Side-chain swaps in a minibinder against a discoidin domain-containing protein

The target is a discoidin domain-containing protein from Actinomycetes, possibly just one domain of it.

Target sequence: MLSRGRPATASSVENGGTPASAAFDGDGGTRWSSAFADPQWLQVDLGSTHSVSRARLVWETAYAAAYQLRASTDGSTWTTVYATTAGRGGTEEIGFAATPARYLRFYGTGRATVWGYSLWEMEVYGV

Starting binder: QLEDQPGFTPEELREYKREFFEEFRRRFGRGDEAEFNPALHEFMEEIMERRGVTPEEFSKHRDEFQRDFREEFQRRRRQ

Here is the predicted structure of the unmutated complex.
């Protein structure tokens, strides 16, 4: 796991109790939650470029129906490594082609609920 | 923190859980998380309508509601 305890940022937070860092702290009782709008994003800085190939998303009730995972080495230029319009919430295991990344971004484009996007965890795997 | 709790009494939560899980079992049997999460969301929307609360108002209490129902879901799966 490349993401545990790494710095995180987001497009928004629902409130001060749901910060971006809560998705990367390994505590299944803390969550990131966005404003109730589209689009929204959450990203992690892995500290250096890794070969990223898998993510595990643990959704709270406010899950994504449509979203992308995007990778970047510089935080400015992004490559989409996964996209779906059929998100189902729960725990999602996502494999994709190994891609150089220092940053991995969840990019939500379609909320499934009346709320925003909320993740108990976003775990990033690779080498 | 108490202000983040819904106006749900312990009795209300027990009744909501009974209602939800009777219907959930009817629809899905034991079910799994892929069925549980959407079903809980539908039920929470129904409760918001019954109580006349907005998503923003309900969200202040969502964590305890969801935790309570998820614990019961996991307990039932162990049986």
């Amino acid at each position: 796991m490349l993401s545990r305890g790494r710095p995180a940022t987001a497009s928004s937070v629902e409130n001060g109790g749901t910060p971006a860092s809560a998705a990367f702290d390994g505590d299944g009782g803390t969550r990131w939650s966005s404003a109730f709008a589209d689009p929204q994003w959450l990203q992690v800085d892995l500290g250096s470029t890794h070969s990223v190939s898998r993510a595990r998303l643990v959704w709270e009730t406010a899950y994504a129906a449509a979203y992308q995972l995007r990778a970047s080495t510089d935080g400015s230029t992004w490559t989409t490594v996964y996209a779906t319009t059929a998100g189902r919430g729960g725990t999602e295991e996502i494999g994709f082609a190994a891609t150089p990344a220092r940053y991995l971004r969840f990019y939500g484009t379609g909320r499934a609920t009346v709320w925003g996007y909320s993740l108990w965890e976003m775990e990033v795997y690779g080498v | 923190q108490l202000e983040d709790q819904p106006g749900f009494t312990p009795e209300e939560l027990r009744e909501y859980k009974r209602e939800f899980f009777e219907e959930f079992r009817r629809r899905f049997g034991r079910g799994d998380e892929a069925e549980f999460n959407p079903a809980l969301h539908e039920f929470m929307e129904e409760i918001m309508e019954r109580r006349g609360v907005t998503p923003e108002e309900f969200s202040k209490h969502r964590d305890e509601f969801q935790r309570d129902f998820r614990e019961e879901f996991q307990r039932r799966r162990r049986q």

All structures and binding effects described here are computed predictions, not measurements.

Round 1 makes the swap H41V in the binder's second helix, where the histidine rests against target residues T113 and W115. Predicted binding is stronger, and this design becomes the baseline, the best so far on which further swaps are built. The valine touches target T61 and T113, suggesting that a compact, branched side chain fits well between the two threonines.

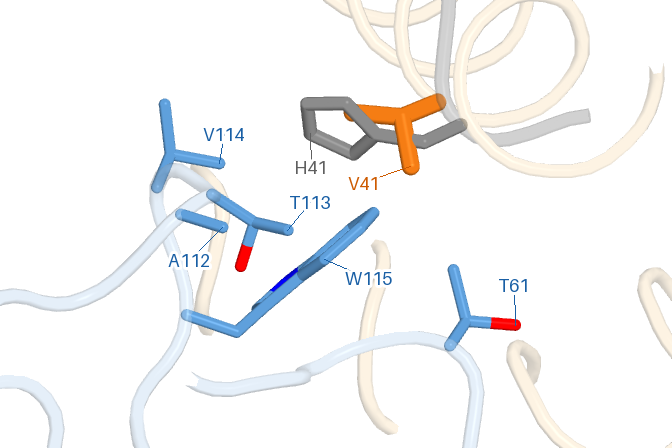
H41V near target T61, T113 and W115, with the old side chain gray, the new one orange and target residues blue. Each close-up shows one of several predicted models, with close polar atoms joined by dashes; some don't hold up in repeat predictions, and the text doesn't count them.

Round 2 tries A34L in the same helix, replacing an alanine that only grazes target R88. The variant scores far below the baseline and is dropped. The leucine finds no stable partner, and binder Q66 loses contact with target E60, though these changes hardly explain so large a fall.

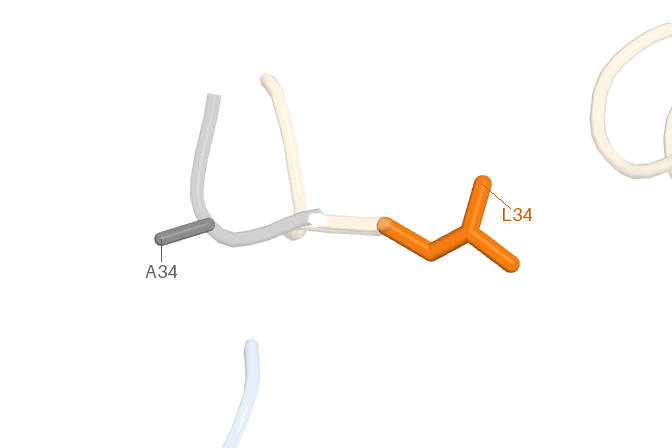
A34L, with the old binder laid onto the new pose and no target residue close enough to draw.

In round 3, P38H replaces a second-helix proline that has no lasting contact with the target. The design comes out ahead in the prediction, and H38 is kept. The histidine lies against target Y63, hydrogen-bonds to it, and also bonds to the backbone of target R88. A ring with polar nitrogens can do both jobs, and removing proline may also steady the helix.

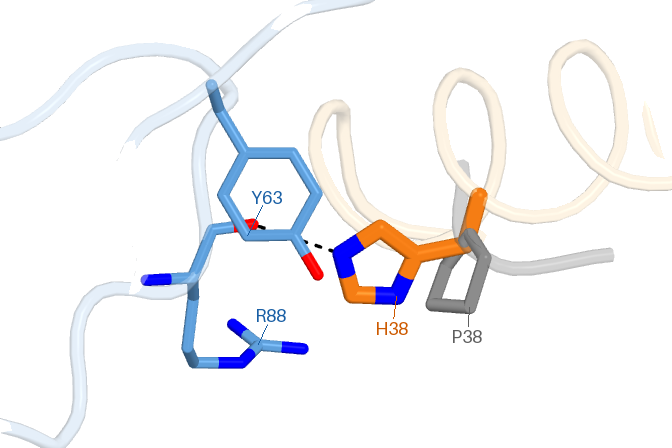
P38H beside target Y63 and R88.

Round 4 returns to A34L, now with H38 present and the alanine resting on target R88. This design is expected to be a stronger binder and becomes the baseline. Leucine also sits on R88, probably covering more of the arginine's nonpolar stem. The contrast with round 2 suggests that H38 holds this end of the helix where leucine can be useful: a swap's value depends on its neighbors.

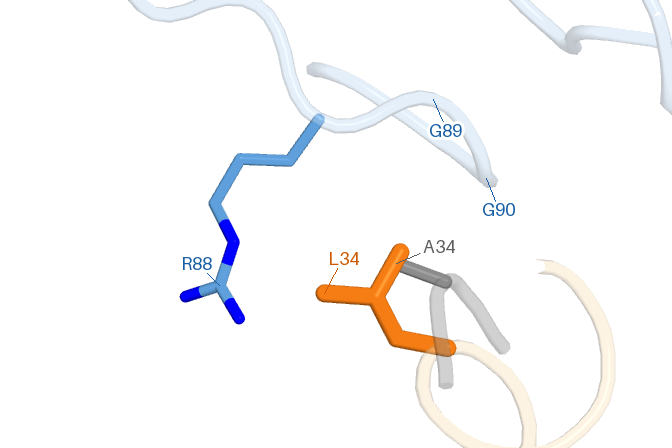
A34L beside target R88, G89 and G90.

Round 5 tests V41L, lengthening the side chain that touches target T61 and T113. Predicted binding is weaker, so valine stays. Leucine retains both contacts and adds target W115, but touching more does not mean fitting better. Since valine beats both histidine and leucine, space here is probably limited.

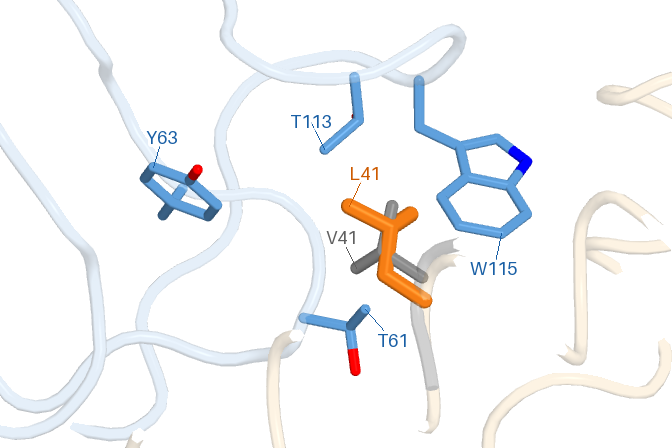
V41L among target T61, Y63, T113 and W115.

Round 6 makes P6A in a binder loop, where the proline has no regular contact with the target. The prediction is essentially unchanged, and the baseline stands. Alanine finds no partner either, which likely explains the indifference.

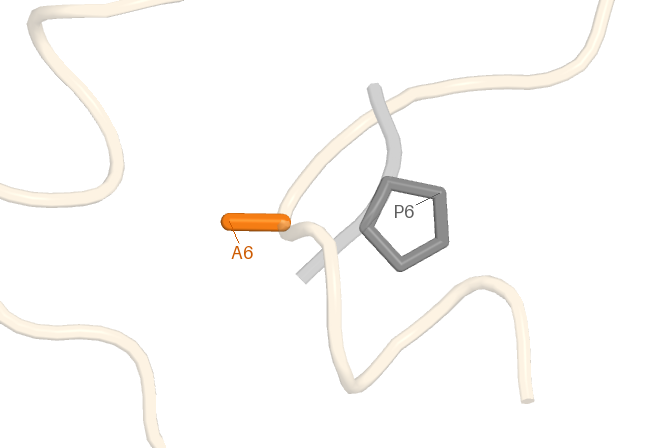
P6A, with the old binder laid onto the new pose and no target residue within drawing range.

Round 7 moves to the third helix with E56R, where the glutamate leans on target F36. The variant comes out behind in the prediction and is set aside. Arginine only brushes F36, and binder P55 loses its own contact with that ring. Arginine can pair well with aromatics, but here it seems to loosen the fit.

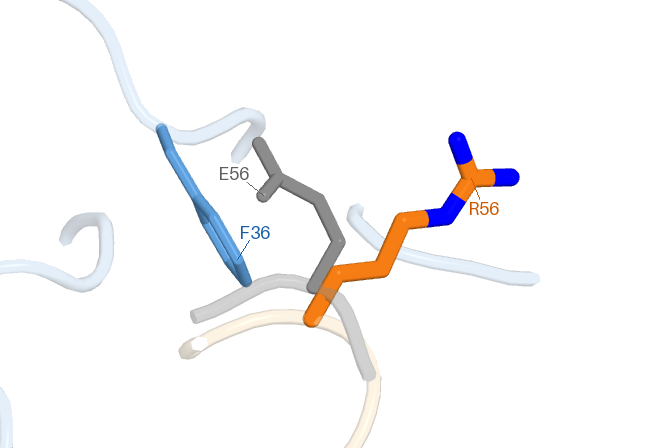
E56R next to target F36.

In round 8, V53I enlarges a binder loop residue that makes no steady contact with the target. It scores about level with the baseline and is not adopted. Isoleucine also stays clear of the target, and a shift of binder Q66 from target E60 toward T61 has no evident effect.

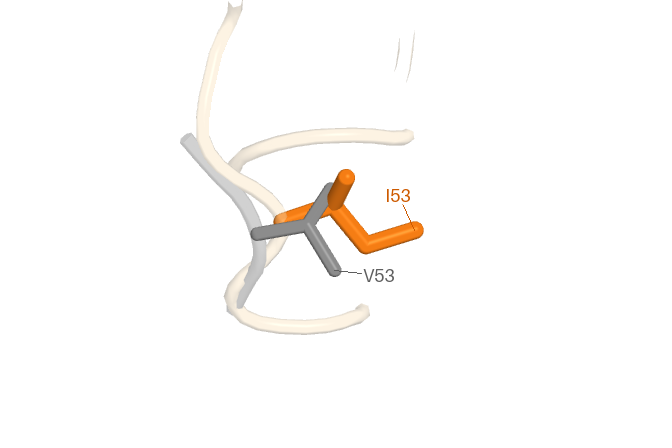
V53I, with no target residue near enough to be shown.

Round 9 tries R62I in the third helix. The arginine forms a salt bridge with target E60 and lies against target W115, while sitting near the like charge of target R31. Predicted binding weakens, and arginine is retained. Isoleucine keeps only the W115 contact, so the salt bridge appears to be worth more than any relief from repulsion.

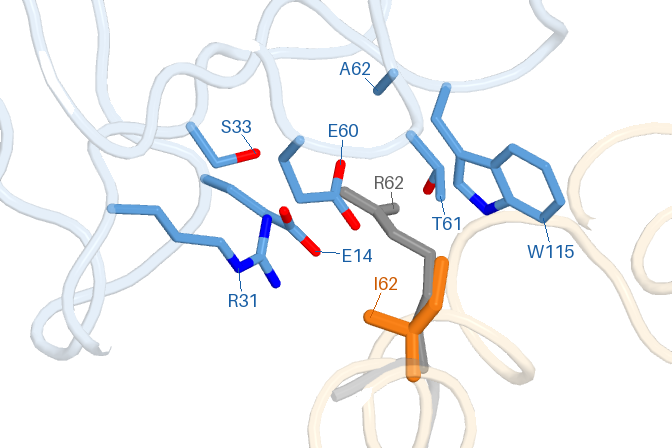
R62I with target E14, R31, E60 and W115 among the surrounding residues.

Round 10 makes H38K, replacing the histidine that sits on target Y63 and bonds to the backbone of target R88. The result is expected to be a much weaker binder and is discarded. Lysine scarcely reaches Y63 and loses the backbone bond. A flexible, charged chain is apparently a poor stand-in for the flat ring.

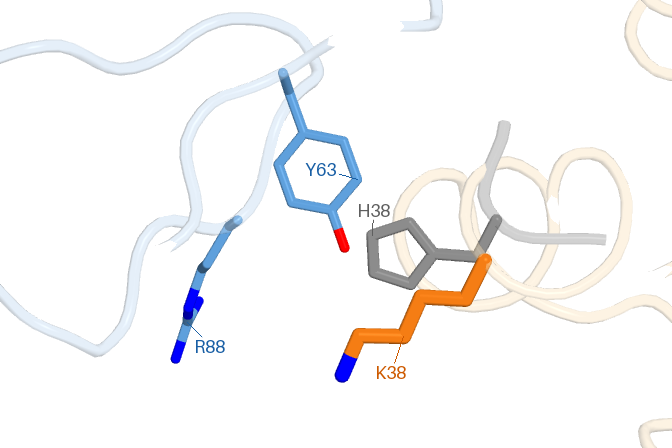
H38K beside target Y63 and R88.

Round 11 tests R62E, reversing the charge of the residue that pairs with target E60 and touches target W115. It falls far behind in the prediction, and the baseline holds. Glutamate loses the W115 contact and puts a negative charge beside E60. Turning attraction into repulsion plausibly explains why it fares worse than isoleucine.

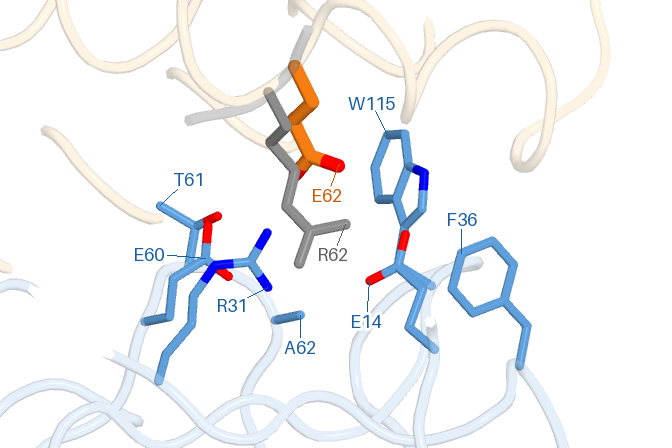
R62E with target E14, R31, E60 and W115 nearby.

Round 12 combines M44Q and E45L in the second helix. The methionine touches target T61 and W115, while the glutamate only skims target T113 and V114. The pair scores above the baseline, and both swaps are carried forward. Q44 keeps the W115 contact and L45 settles on V114. Elsewhere, binder L34, N37 and V41 gain contacts with target G89, T61 and W115, respectively. Leucine is a natural partner for a nonpolar valine, but neither swap is tested alone, so the credit cannot be divided.

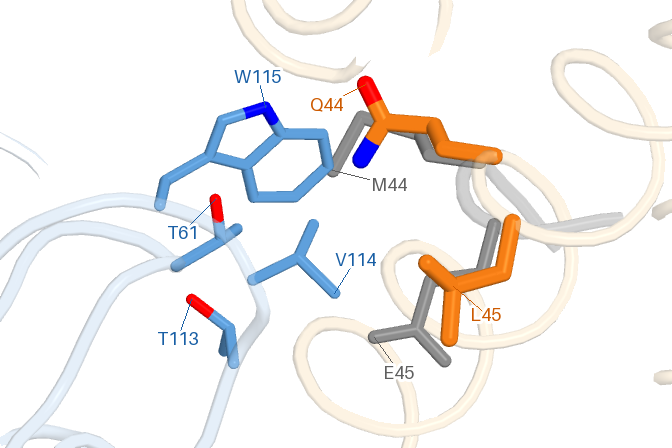
M44Q and E45L near target T61, T113, V114 and W115.

In round 13, F58Y adds a hydroxyl to a third-helix ring that rests on target W115. Predicted binding stays about the same, so phenylalanine remains. Tyrosine makes the same contact, suggesting that the ring does the work and the hydroxyl adds little.

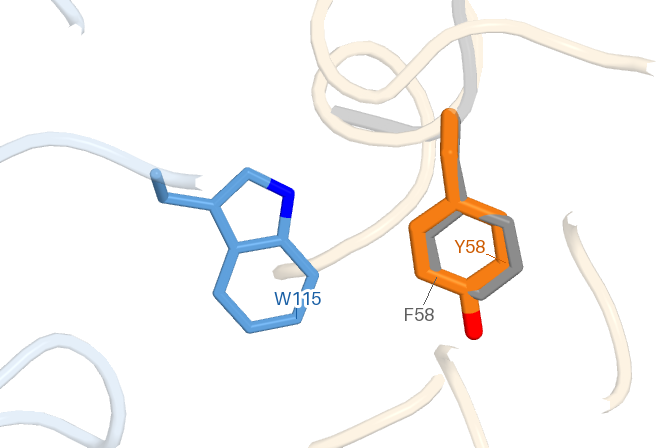
F58Y against target W115.

Round 14 tries H38G, removing the side chain that engages target Y63 and the R88 backbone. Predicted binding is far weaker, and histidine stays. Glycine holds no contact, and binder L34 and V41 slip off target G89 and W115. Glycine may destabilize the helix, but proline and lysine also trail histidine, pointing to the ring's own interactions.

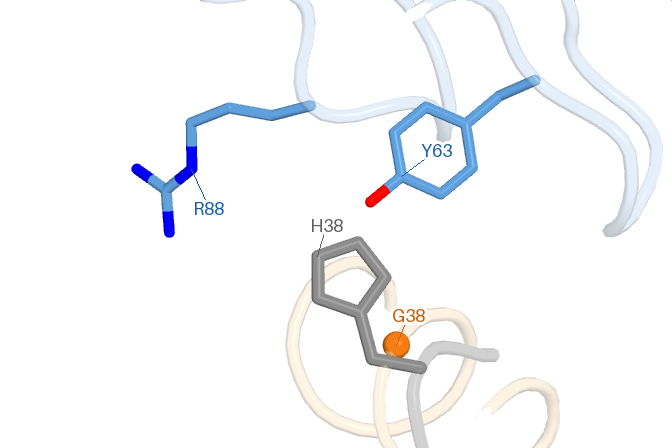
H38G beside target Y63 and R88.

Round 15 makes R62W. In this baseline, the arginine pairs with target E60, hydrogen-bonds to target T61 and touches target W115. The variant scores well below the baseline and is rejected. Tryptophan touches all three and even hydrogen-bonds to E60, but it cannot form a salt bridge. Its bulk may also displace the second helix, where L34, N37 and V41 each lose a contact.

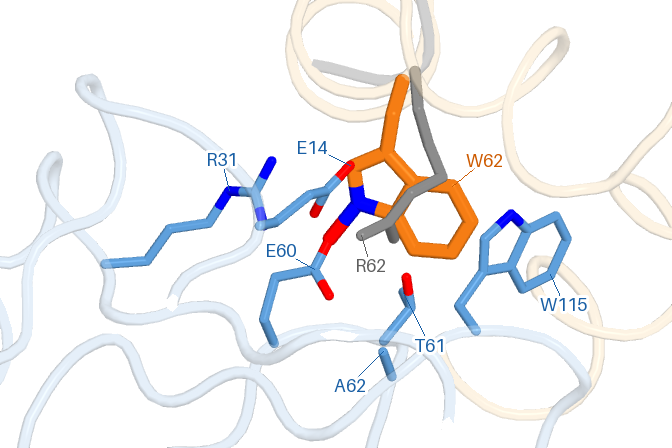
R62W among target R31, E60, T61 and W115.

Round 16 tests Q44Y, where the glutamine lies against target W115. This design is expected to be a weaker binder, so glutamine is kept. Tyrosine touches both W115 and target T61, while binder V41 and N37 lose their contacts with those residues. The rigid ring may be crowding out its neighbors.

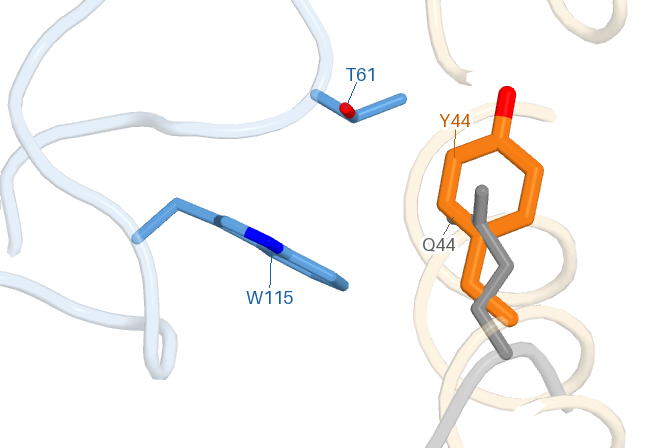
Q44Y near target T61 and W115.

Round 17 makes Q66L in the third helix, where the glutamine hydrogen-bonds to target E60 and T61 and also rests on T61. The swap comes out behind in the prediction and is not kept. Leucine touches target E60 and W120 but cannot make those hydrogen bonds, and binder N37, V41 and L45 lose contacts too. This spot seems to need a polar side chain.

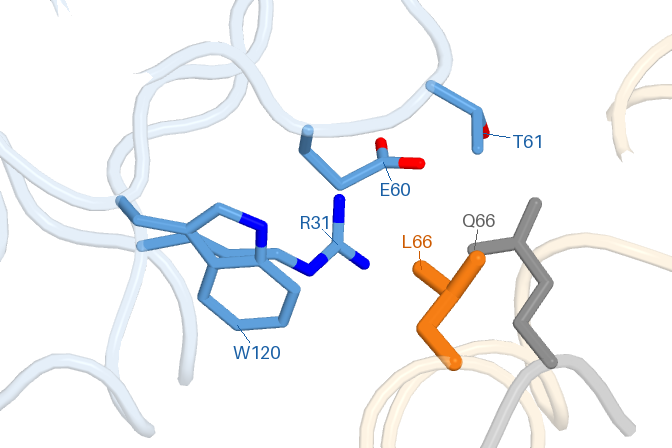
Q66L near target R31, E60, T61 and W120.

The best design overall is the one from round 12, carrying A34L, P38H, H41V, M44Q and E45L. Its interface is modelled with confidence, and its predicted binding is far stronger than that of the starting binder.

Final binder: QLEDQPGFTPEELREYKREFFEEFRRRFGRGDELEFNHALVEFQLEIMERRGVTPEEFSKHRDEFQRDFREEFQRRRRQ

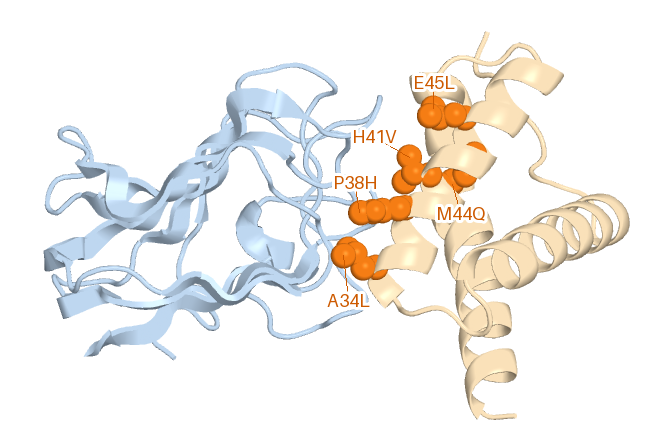
The final complex, with the target pale blue, the binder pale orange and side chains that differ from the start as orange spheres.

The predictions favor a binder that lays two helices across the target's loops and surrounds target W115, here with V41, Q44, M48, P55, F58 and R62. On the second helix, they favor histidine at 38 for target Y63 and the R88 backbone, leucine at 34 once that histidine is present, and a compact valine at 41. Glutamine at 44 and leucine at 45, the latter against target V114, are supported as a pair.

On the third helix, the predictions favor arginine at 62 to pair with target E60, glutamine at 66 to hydrogen-bond with E60 and T61, and glutamate over arginine at 56 beside target F36. Either phenylalanine or tyrosine serves at 58. Binder S59 and D63 make polar contacts with target E14 and R31, though neither is tested.

The changes to avoid, by these predictions, are extra bulk at 41, a large ring at 44, loss of the ring at 38, a nonpolar side chain at 66, and a neutral or, especially, negative one at 62. Swaps at loop positions 6 and 53, which stay clear of the target, offer no predicted gain.